Tuning an antibody Fv against a DUF1878 family protein

The target is a DUF1878 family protein from Bacillota, possibly a single domain of it. The binding site spans several helices and neighboring loops, mixing hydrophobic, polar and charged residues.

Target sequence: MMFKQDYIIRQIESLSSLLAKLLFNKDSTTYDLPSQEAYGQSDLLYKQLEALLAEGKINEAEDTLFKELDGGNLRYFELALDFYGKLNGFDDQYLAAHNYSREEIEEGLKAIAERFGLPL

Starting antibody Fv: VH: QVQLVQSGAEVKKPGASVKVSCKASGYTFTYYYMHWVRQAPGQGLEWIGYILPMIGYTYYNQKFKNRVTMTRDTSTSTAYMELSRLRSEDTAVYYCARFTFTTRPGTESEDIWGQGTTLTVSS VL: DIQMTQSPSSLSASVGDRVTITCKASQSIDGRGNSFLNWYQQKPGKAPKLLIYAASNLHSGVPSRFSGSGSGTDFTLTISPVQAEDFATYYCQQIVQRSITFGAGTKLELK

Here is the predicted structure of the unmutated complex.
Amino acid sequence: MMFKQDYIIRQIESLSSLLAKLLFNKDSTTYDLPSQEAYGQSDLLYKQLEALLAEGKINEAEDTLFKELDGGNLRYFELALDFYGKLNGFDDQYLAAHNYSREEIEEGLKAIAERFGLPL
Amino acid sequence: QVQLVQSGAEVKKPGASVKVSCKASGYTFTYYYMHWVRQAPGQGLEWIGYILPMIGYTYYNQKFKNRVTMTRDTSTSTAYMELSRLRSEDTAVYYCARFTFTTRPGTESEDIWGQGTTLTVSS
Amino acid sequence: DIQMTQSPSSLSASVGDRVTITCKASQSIDGRGNSFLNWYQQKPGKAPKLLIYAASNLHSGVPSRFSGSGSGTDFTLTISPVQAEDFATYYCQQIVQRSITFGAGTKLELK
Repeated sequence: MMFKQDYIIRQIESLSSLLAKLLFNKDSTTYDLPSQEAYGQSDLLYKQLEALLAEGKINEAEDTLFKELDGGNLRYFELALDFYGKLNGFDDQYLAAHNYSREEIEEGLKAIAERFGLPL
Repeated sequence: QVQLVQSGAEVKKPGASVKVSCKASGYTFTYYYMHWVRQAPGQGLEWIGYILPMIGYTYYNQKFKNRVTMTRDTSTSTAYMELSRLRSEDTAVYYCARFTFTTRPGTESEDIWGQGTTLTVSS
Repeated sequence: DIQMTQSPSSLSASVGDRVTITCKASQSIDGRGNSFLNWYQQKPGKAPKLLIYAASNLHSGVPSRFSGSGSGTDFTLTISPVQAEDFATYYCQQIVQRSITFGAGTKLELK
């Protein structure tokens, strides 16, 4: 369970919310799937990442995101915001048990922004 | 399916301006960067800059920063590049392009170029 | 900006030859295990066409006689065997930075 007054959790939430608002005029970092008939490659990646996270494979999921994302397509930026939002929802013990850390979430968001050529 | 169609050839005098259009079809225009590249006769490819149509964000090659303006109209899925204070060395074919940024093997990469717009700048 | 140096600037080959074109970046164009290097083919009067993306991946419809290799700063495009339709100009492109840069090009001519 995360503590709401955790400084790092709040920093990650603030950065993600700012990016979601700036680029997509959204108040949340959610990735909305279209109907299955309209699935593109980013929607398939979303499902793949969802499955990996359900198995607790955080590092494999993050590696898959960076390997598969298209830095020229903002649909993948939406996906990345959703992904890191979900990671930020795990408590520190869970992250550590899966060889990951809260600090890596912030680093990942910055790396995504850099990949898309967005100054942060 | 995916297409970039550019406006026609232009002949201009030094000191004038030109505005080239690039109409996109077959994809969600606002989600992809639009780049502009030029090629002078017998020369290589020179990147001019890009626009992100979602928010109108532009980033220019420093060489052109004071003379180029990129805009877009999201209602017509059209990008524009305006180059001012033209010189004879601006004579070139100007391309709009959507580059691939994917690294995934076996994926159909989407690298799309317009047909080019020839600009001739002569007195 | 990252400078892309291609060599040679031109070369002559016969149909059936093996041709190697190199591209050197002024600094690494890798990120998280990927190389952000594309190869283009351009014939006179036409827009460039993508051949190779991410250093070694064939674009859809590109014949397997084209291959790419390399990482970091040193990249190679190989055409083997050269066919008549391959006489063209070839460009490398880095897409790792916001400022996109191309190599100066390599013209492949019929010997």

The structures here are modeled, so read every effect on binding as a prediction rather than a measurement. Numbering runs sequentially along each chain, without an antibody numbering scheme, and binder residues are called heavy or light. Each round makes a substitution in the baseline, the best design so far.

1. What happens on changing heavy tyrosine 57 to histidine, in CDR-H2? Predicted affinity stays about level, and the baseline stands. The tyrosine only grazes target Gly117 and Pro119, and the histidine just brushes Gly117. Such a marginal contact probably leaves little to lose.

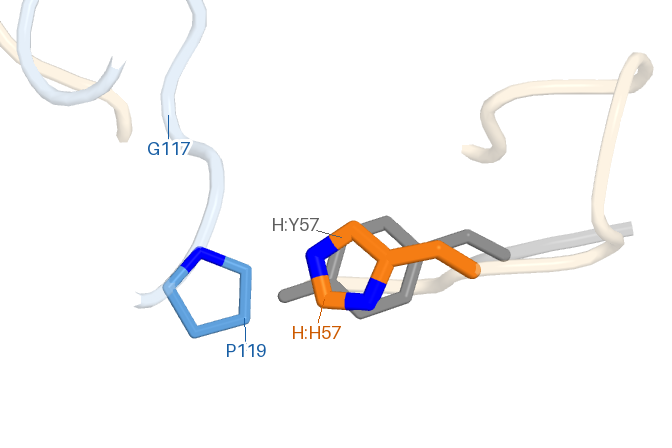
Heavy tyrosine 57 (gray) to histidine (orange), with target Gly117 and Pro119 in blue. Each close-up shows one of several predicted models, with close polar atoms joined by dashes; the text counts only contacts that most of the models share.

2. Does reversing a charge in CDR-L1, light arginine 32 to aspartate, matter? Predicted affinity hardly moves, so arginine stays. Both side chains rest against target Phe66, and aspartate adds a salt bridge to target Arg115. Light Asn34 gains a hydrogen bond to the target's Lys67 backbone, while heavy Thr102 loses contact with target Asp70. The gains and the loss may cancel.

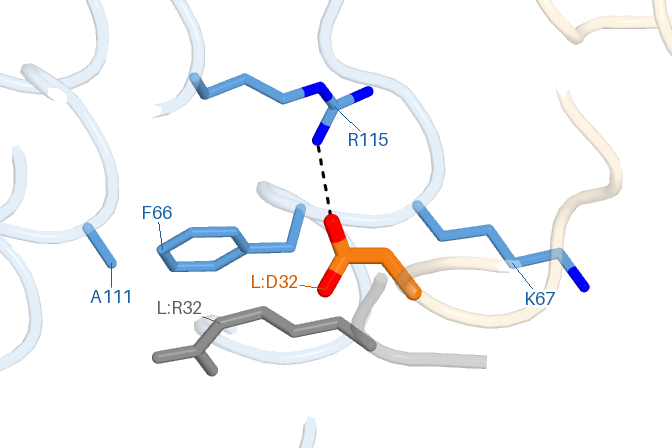
Light arginine 32 to aspartate, with target Phe66, Lys67, Ala111 and Arg115.

3. What about its neighbor, light glycine 31 to phenylalanine? Predicted affinity rises, and this variant becomes the baseline. Glycine has no lasting contact with the target, whereas the ring lies against target Phe66, Ala111 and Arg115. The backbone of light Ile95 also gains a hydrogen bond to that arginine. The benefit likely comes from covering a largely nonpolar patch on the helices.

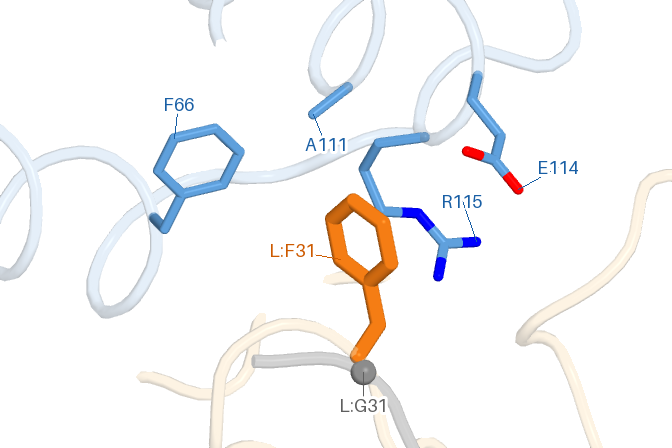
Light glycine 31 to phenylalanine, with target Phe66, Ala111, Glu114 and Arg115.

4. What follows from removing a hydroxyl in CDR-H1, heavy tyrosine 32 to phenylalanine? Predicted affinity is essentially unchanged, and tyrosine is retained. The hydrogen bond to target Asn73 disappears, but the ring still sits against that residue, suggesting that the hydroxyl contributes little.

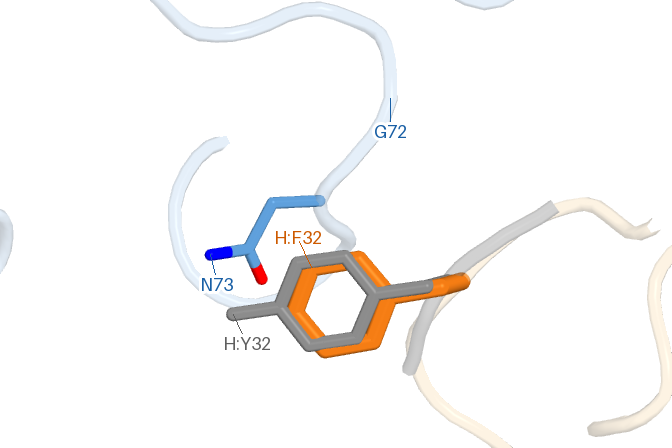
Heavy tyrosine 32 to phenylalanine, with target Gly72 and Asn73.

5. How does the same loop respond to changing heavy tyrosine 33 to glutamate? Predicted affinity falls sharply, and the baseline holds. Tyrosine nestles against target Gly72 and Phe116 and hydrogen-bonds to the latter's backbone. The variant cannot be placed reliably on the target, so its contacts are unknown. Plausibly, a charged group is costly to bury where the ring sits.

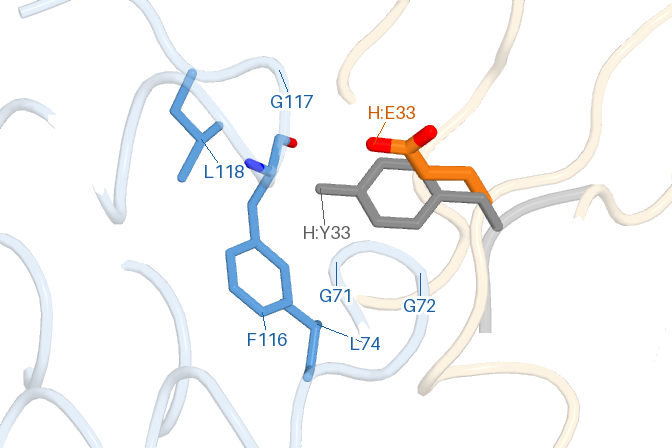
Heavy tyrosine 33 to glutamate, with target residues including Gly72, Leu74 and Phe116.

6. Does adding a hydroxyl in CDR-L1, light phenylalanine 36 to tyrosine, make a difference? Predicted affinity remains much the same, so the substitution is not kept. Either ring leans on target Arg115, and the hydroxyl finds no new partner on the target.

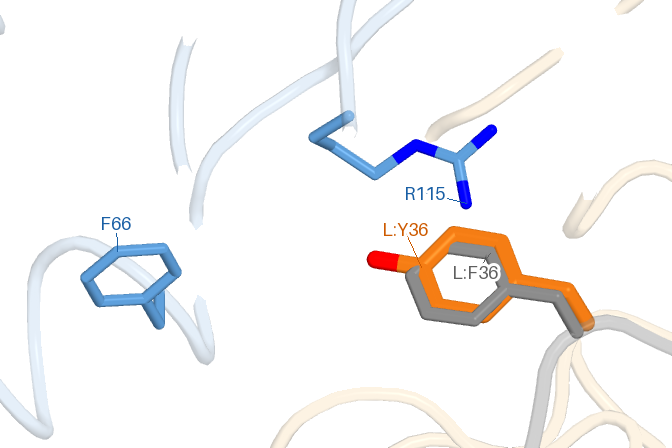
Light phenylalanine 36 to tyrosine, with target Phe66 and Arg115.

7. What comes of changing heavy arginine 104 to glutamine, in CDR-H3? There is little change in predicted affinity, and the baseline keeps arginine. Arginine touches target Gln41 and Glu68, forming a salt bridge with the latter. Glutamine instead lies along target Lys67 and Glu68 and hydrogen-bonds to the Lys67 backbone, which may make up for the missing charge pair.

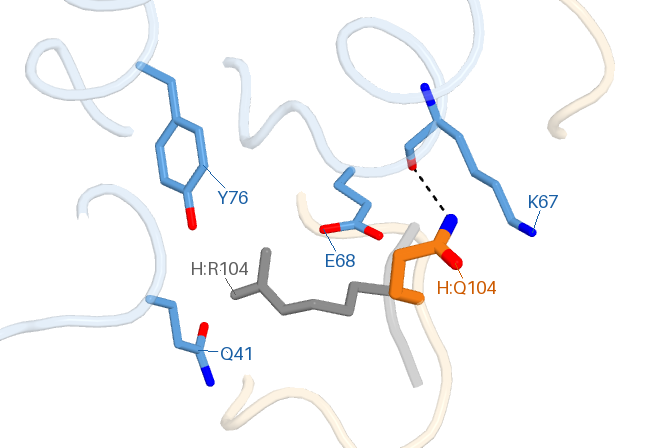
Heavy arginine 104 to glutamine, with target Gln41, Lys67, Glu68 and Tyr76.

8. How does a substitution in CDR-H2, heavy isoleucine 55 to phenylalanine, fare? Predicted affinity falls, so isoleucine stays. Isoleucine meets target Leu23, while the ring spreads across target Leu22, Leu23, Phe24 and Asn25. The wider contact does not explain the decline, though the rigid ring may fit awkwardly.

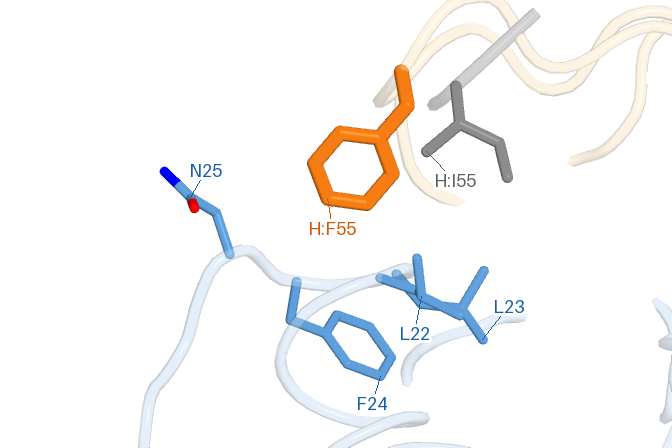
Heavy isoleucine 55 to phenylalanine, with target Leu22, Leu23, Phe24 and Asn25.

9. What if the substitution is heavy tyrosine 33 to glycine? Predicted affinity falls, leaving the baseline in place. Glycine scarcely reaches target Gly72 and loses both the packing and the hydrogen bond at target Phe116. Heavy Tyr32 now meets Gly72, heavy Leu52 trades target Leu74 for Leu118, and heavy Met54 loses target Phe24. These shifts apparently cannot replace the ring.

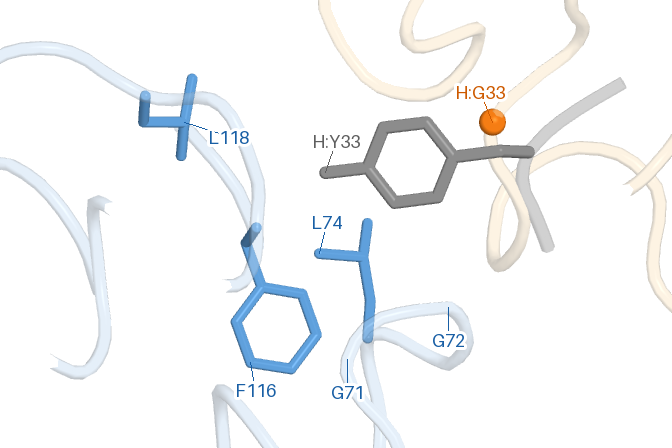
Heavy tyrosine 33 to glycine, with target residues including Gly72, Leu74, Phe116 and Leu118.

10. And heavy tyrosine 33 to threonine? Again predicted affinity falls, and tyrosine remains. Threonine only skims target Gly72 and misses Phe116. As with glycine, heavy Tyr32 picks up Gly72 and heavy Met54 parts from target Phe24. Threonine has a hydroxyl, but seems too short to deliver it where tyrosine does.

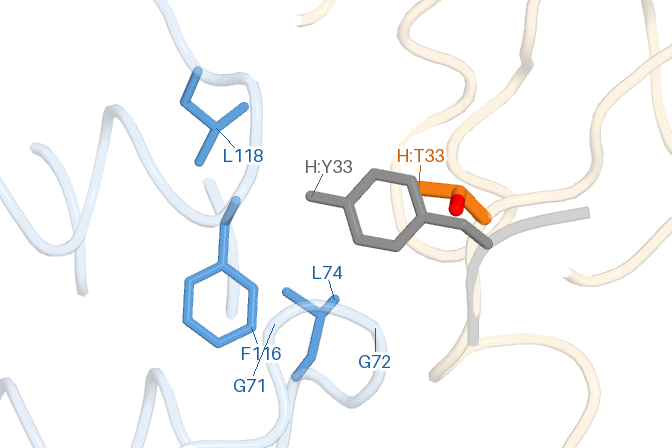
Heavy tyrosine 33 to threonine, with target residues including Gly72, Leu74 and Phe116.

11. What is the effect in CDR-L3 of changing light isoleucine 95 to asparagine? Predicted affinity rises, and asparagine joins light Phe31 in the baseline. Old and new residues both hydrogen-bond to target Arg115 through their own backbone, so the contacts leave this gain unexplained.

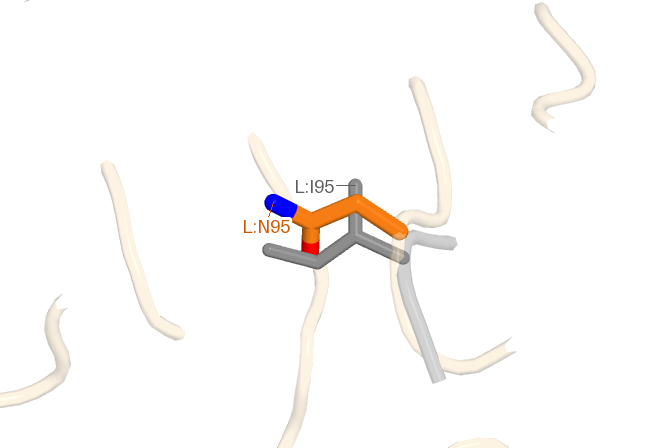
Light isoleucine 95 to asparagine, with no target residue near enough to draw.

12. What does changing heavy threonine 100 to valine do in CDR-H3? It brings a rise in predicted affinity and is carried forward. Threonine makes no persistent target contact, and valine merely grazes target Asp70. Elsewhere, heavy Tyr33 gains a backbone-to-backbone hydrogen bond with target Gly72, heavy Tyr57 settles against target Leu118, and heavy Phe101 against Asp70. Swapping a hydroxyl for a methyl may therefore help indirectly, by seating the surrounding loops.

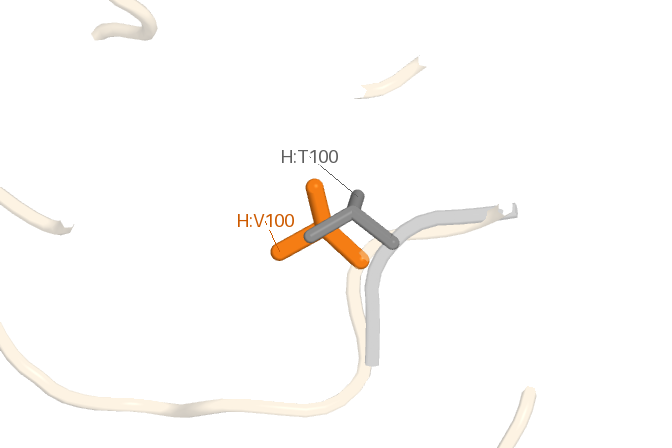
Heavy threonine 100 to valine, with no target residue near enough to draw.

13. Back in CDR-H1, what results from changing heavy tyrosine 31 to valine? Predicted affinity falls steeply, and the substitution is dropped. Valine keeps the backbone-to-backbone hydrogen bond with target Leu74, but loses the ring's contacts with target Phe24, Leu74 and Arg75 and the hydrogen bond to Glu78. Heavy Tyr57 leaves target Leu118, and heavy Phe101 leaves target Asp70 while its backbone gains a bond to target Arg115. Tyrosine's broad ring and polar tip together appear to anchor this region.

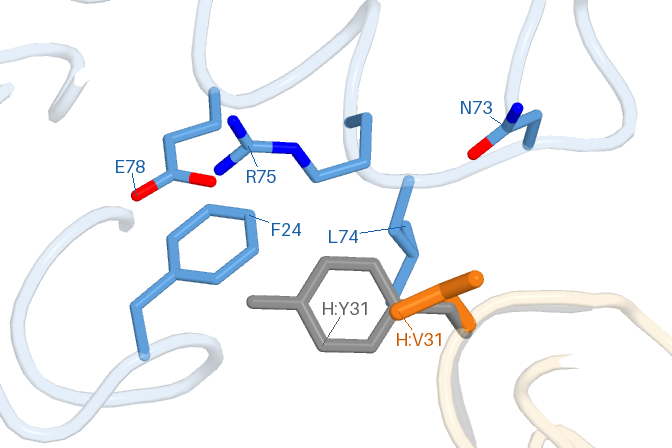
Heavy tyrosine 31 to valine, with target Phe24, Asn73, Leu74, Arg75 and Glu78.

14. How about heavy tyrosine 50 to asparagine, in CDR-H2? Predicted affinity falls, so the baseline is unchanged. Tyrosine hydrogen-bonds to the backbone of target Gly117, whereas asparagine has no stable hold on the target. Heavy Tyr33 also loses its backbone bond with target Gly72 and its packing against Gly72 and Phe116. The longer, aromatic residue probably both reaches the target and braces Tyr33.

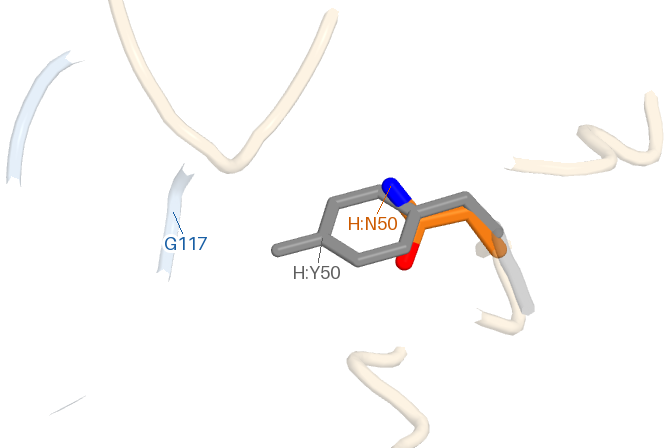
Heavy tyrosine 50 to asparagine, with target Gly117.

15. Where does changing heavy arginine 104 to threonine lead? To a fall in predicted affinity, so arginine stays. Threonine touches target Glu68 and hydrogen-bonds to the Lys67 backbone, but lacks the salt bridge and the contact with target Gln41. Heavy Thr103 loses its backbone pairing with Lys67, while heavy Tyr57 and Phe101 no longer press on target Leu118 and Asp70, respectively. Since glutamine is tolerated on an earlier baseline, threonine's short, branched shape may matter more than its lack of charge.

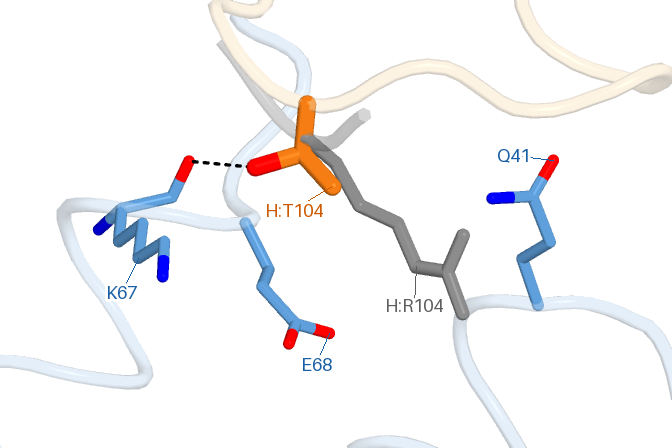
Heavy arginine 104 to threonine, with target Gln41, Lys67 and Glu68.

16. What happens on changing heavy valine 100 to tryptophan? Predicted affinity falls, and valine is kept. Valine's faint touch on target Asp70 gives way to no consistent contact. Heavy Tyr32 gains target Gly72, and the heavy Phe101 backbone bonds to target Gly71 and Arg115. However, heavy Tyr33 and Tyr50 lose their respective hydrogen bonds to target Gly72 and Gly117, and heavy Tyr57 leaves target Leu118. The bulky indole likely displaces its neighbors.

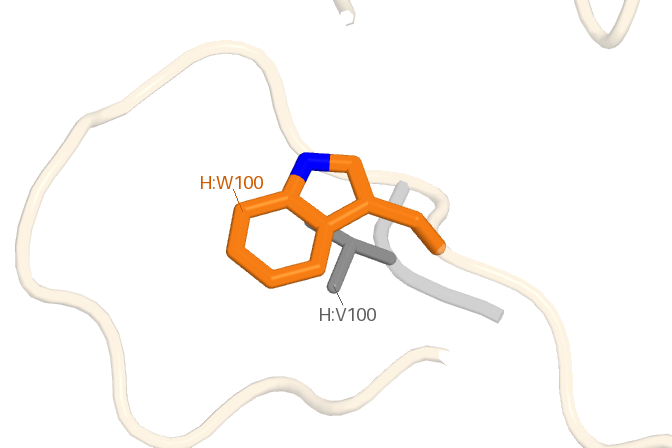
Heavy valine 100 to tryptophan, with no target residue near enough to draw.

The best design is the baseline from round 12, combining light glycine 31 to phenylalanine, light isoleucine 95 to asparagine and heavy threonine 100 to valine. Its predicted affinity is far above that of the start, and its interface is modeled with confidence.

Final sequence: VH: QVQLVQSGAEVKKPGASVKVSCKASGYTFTYYYMHWVRQAPGQGLEWIGYILPMIGYTYYNQKFKNRVTMTRDTSTSTAYMELSRLRSEDTAVYYCARFVFTTRPGTESEDIWGQGTTLTVSS VL: DIQMTQSPSSLSASVGDRVTITCKASQSIDFRGNSFLNWYQQKPGKAPKLLIYAASNLHSGVPSRFSGSGSGTDFTLTISPVQAEDFATYYCQQNVQRSITFGAGTKLELK

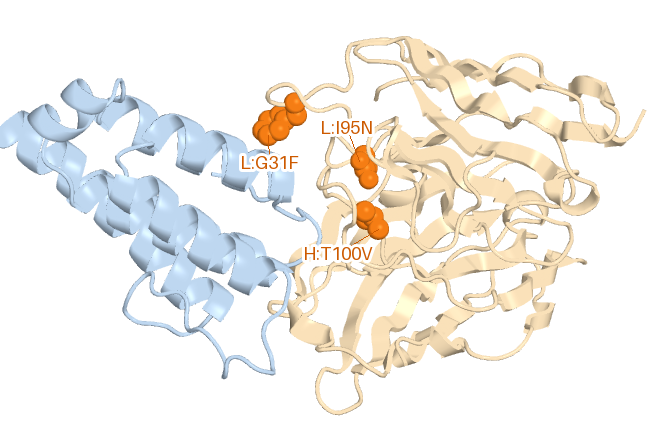
The final complex, with the target pale blue, the binder pale orange and the side chains that differ from the start as orange spheres.

Against this target, the predictions favor tyrosines at heavy 31, 33 and 50, which can reach target Glu78 and the backbones of Phe116 and Gly117, respectively. They also favor an aromatic ring at light 31, covering target Phe66, Ala111 and Arg115. Compact, nonpolar valine suits heavy 100, a long polar side chain suits heavy 104, and asparagine is preferred to isoleucine at light 95 for reasons the contacts do not reveal. Heavy 32 and 57 and light 32 and 36 tolerate the substitutions tried on their respective baselines.

The predictions argue against shrinking the anchoring tyrosines, above all to valine at heavy 31 or charged glutamate at heavy 33. They also disfavor threonine at heavy 104 and bulky rings at heavy 55 or 100.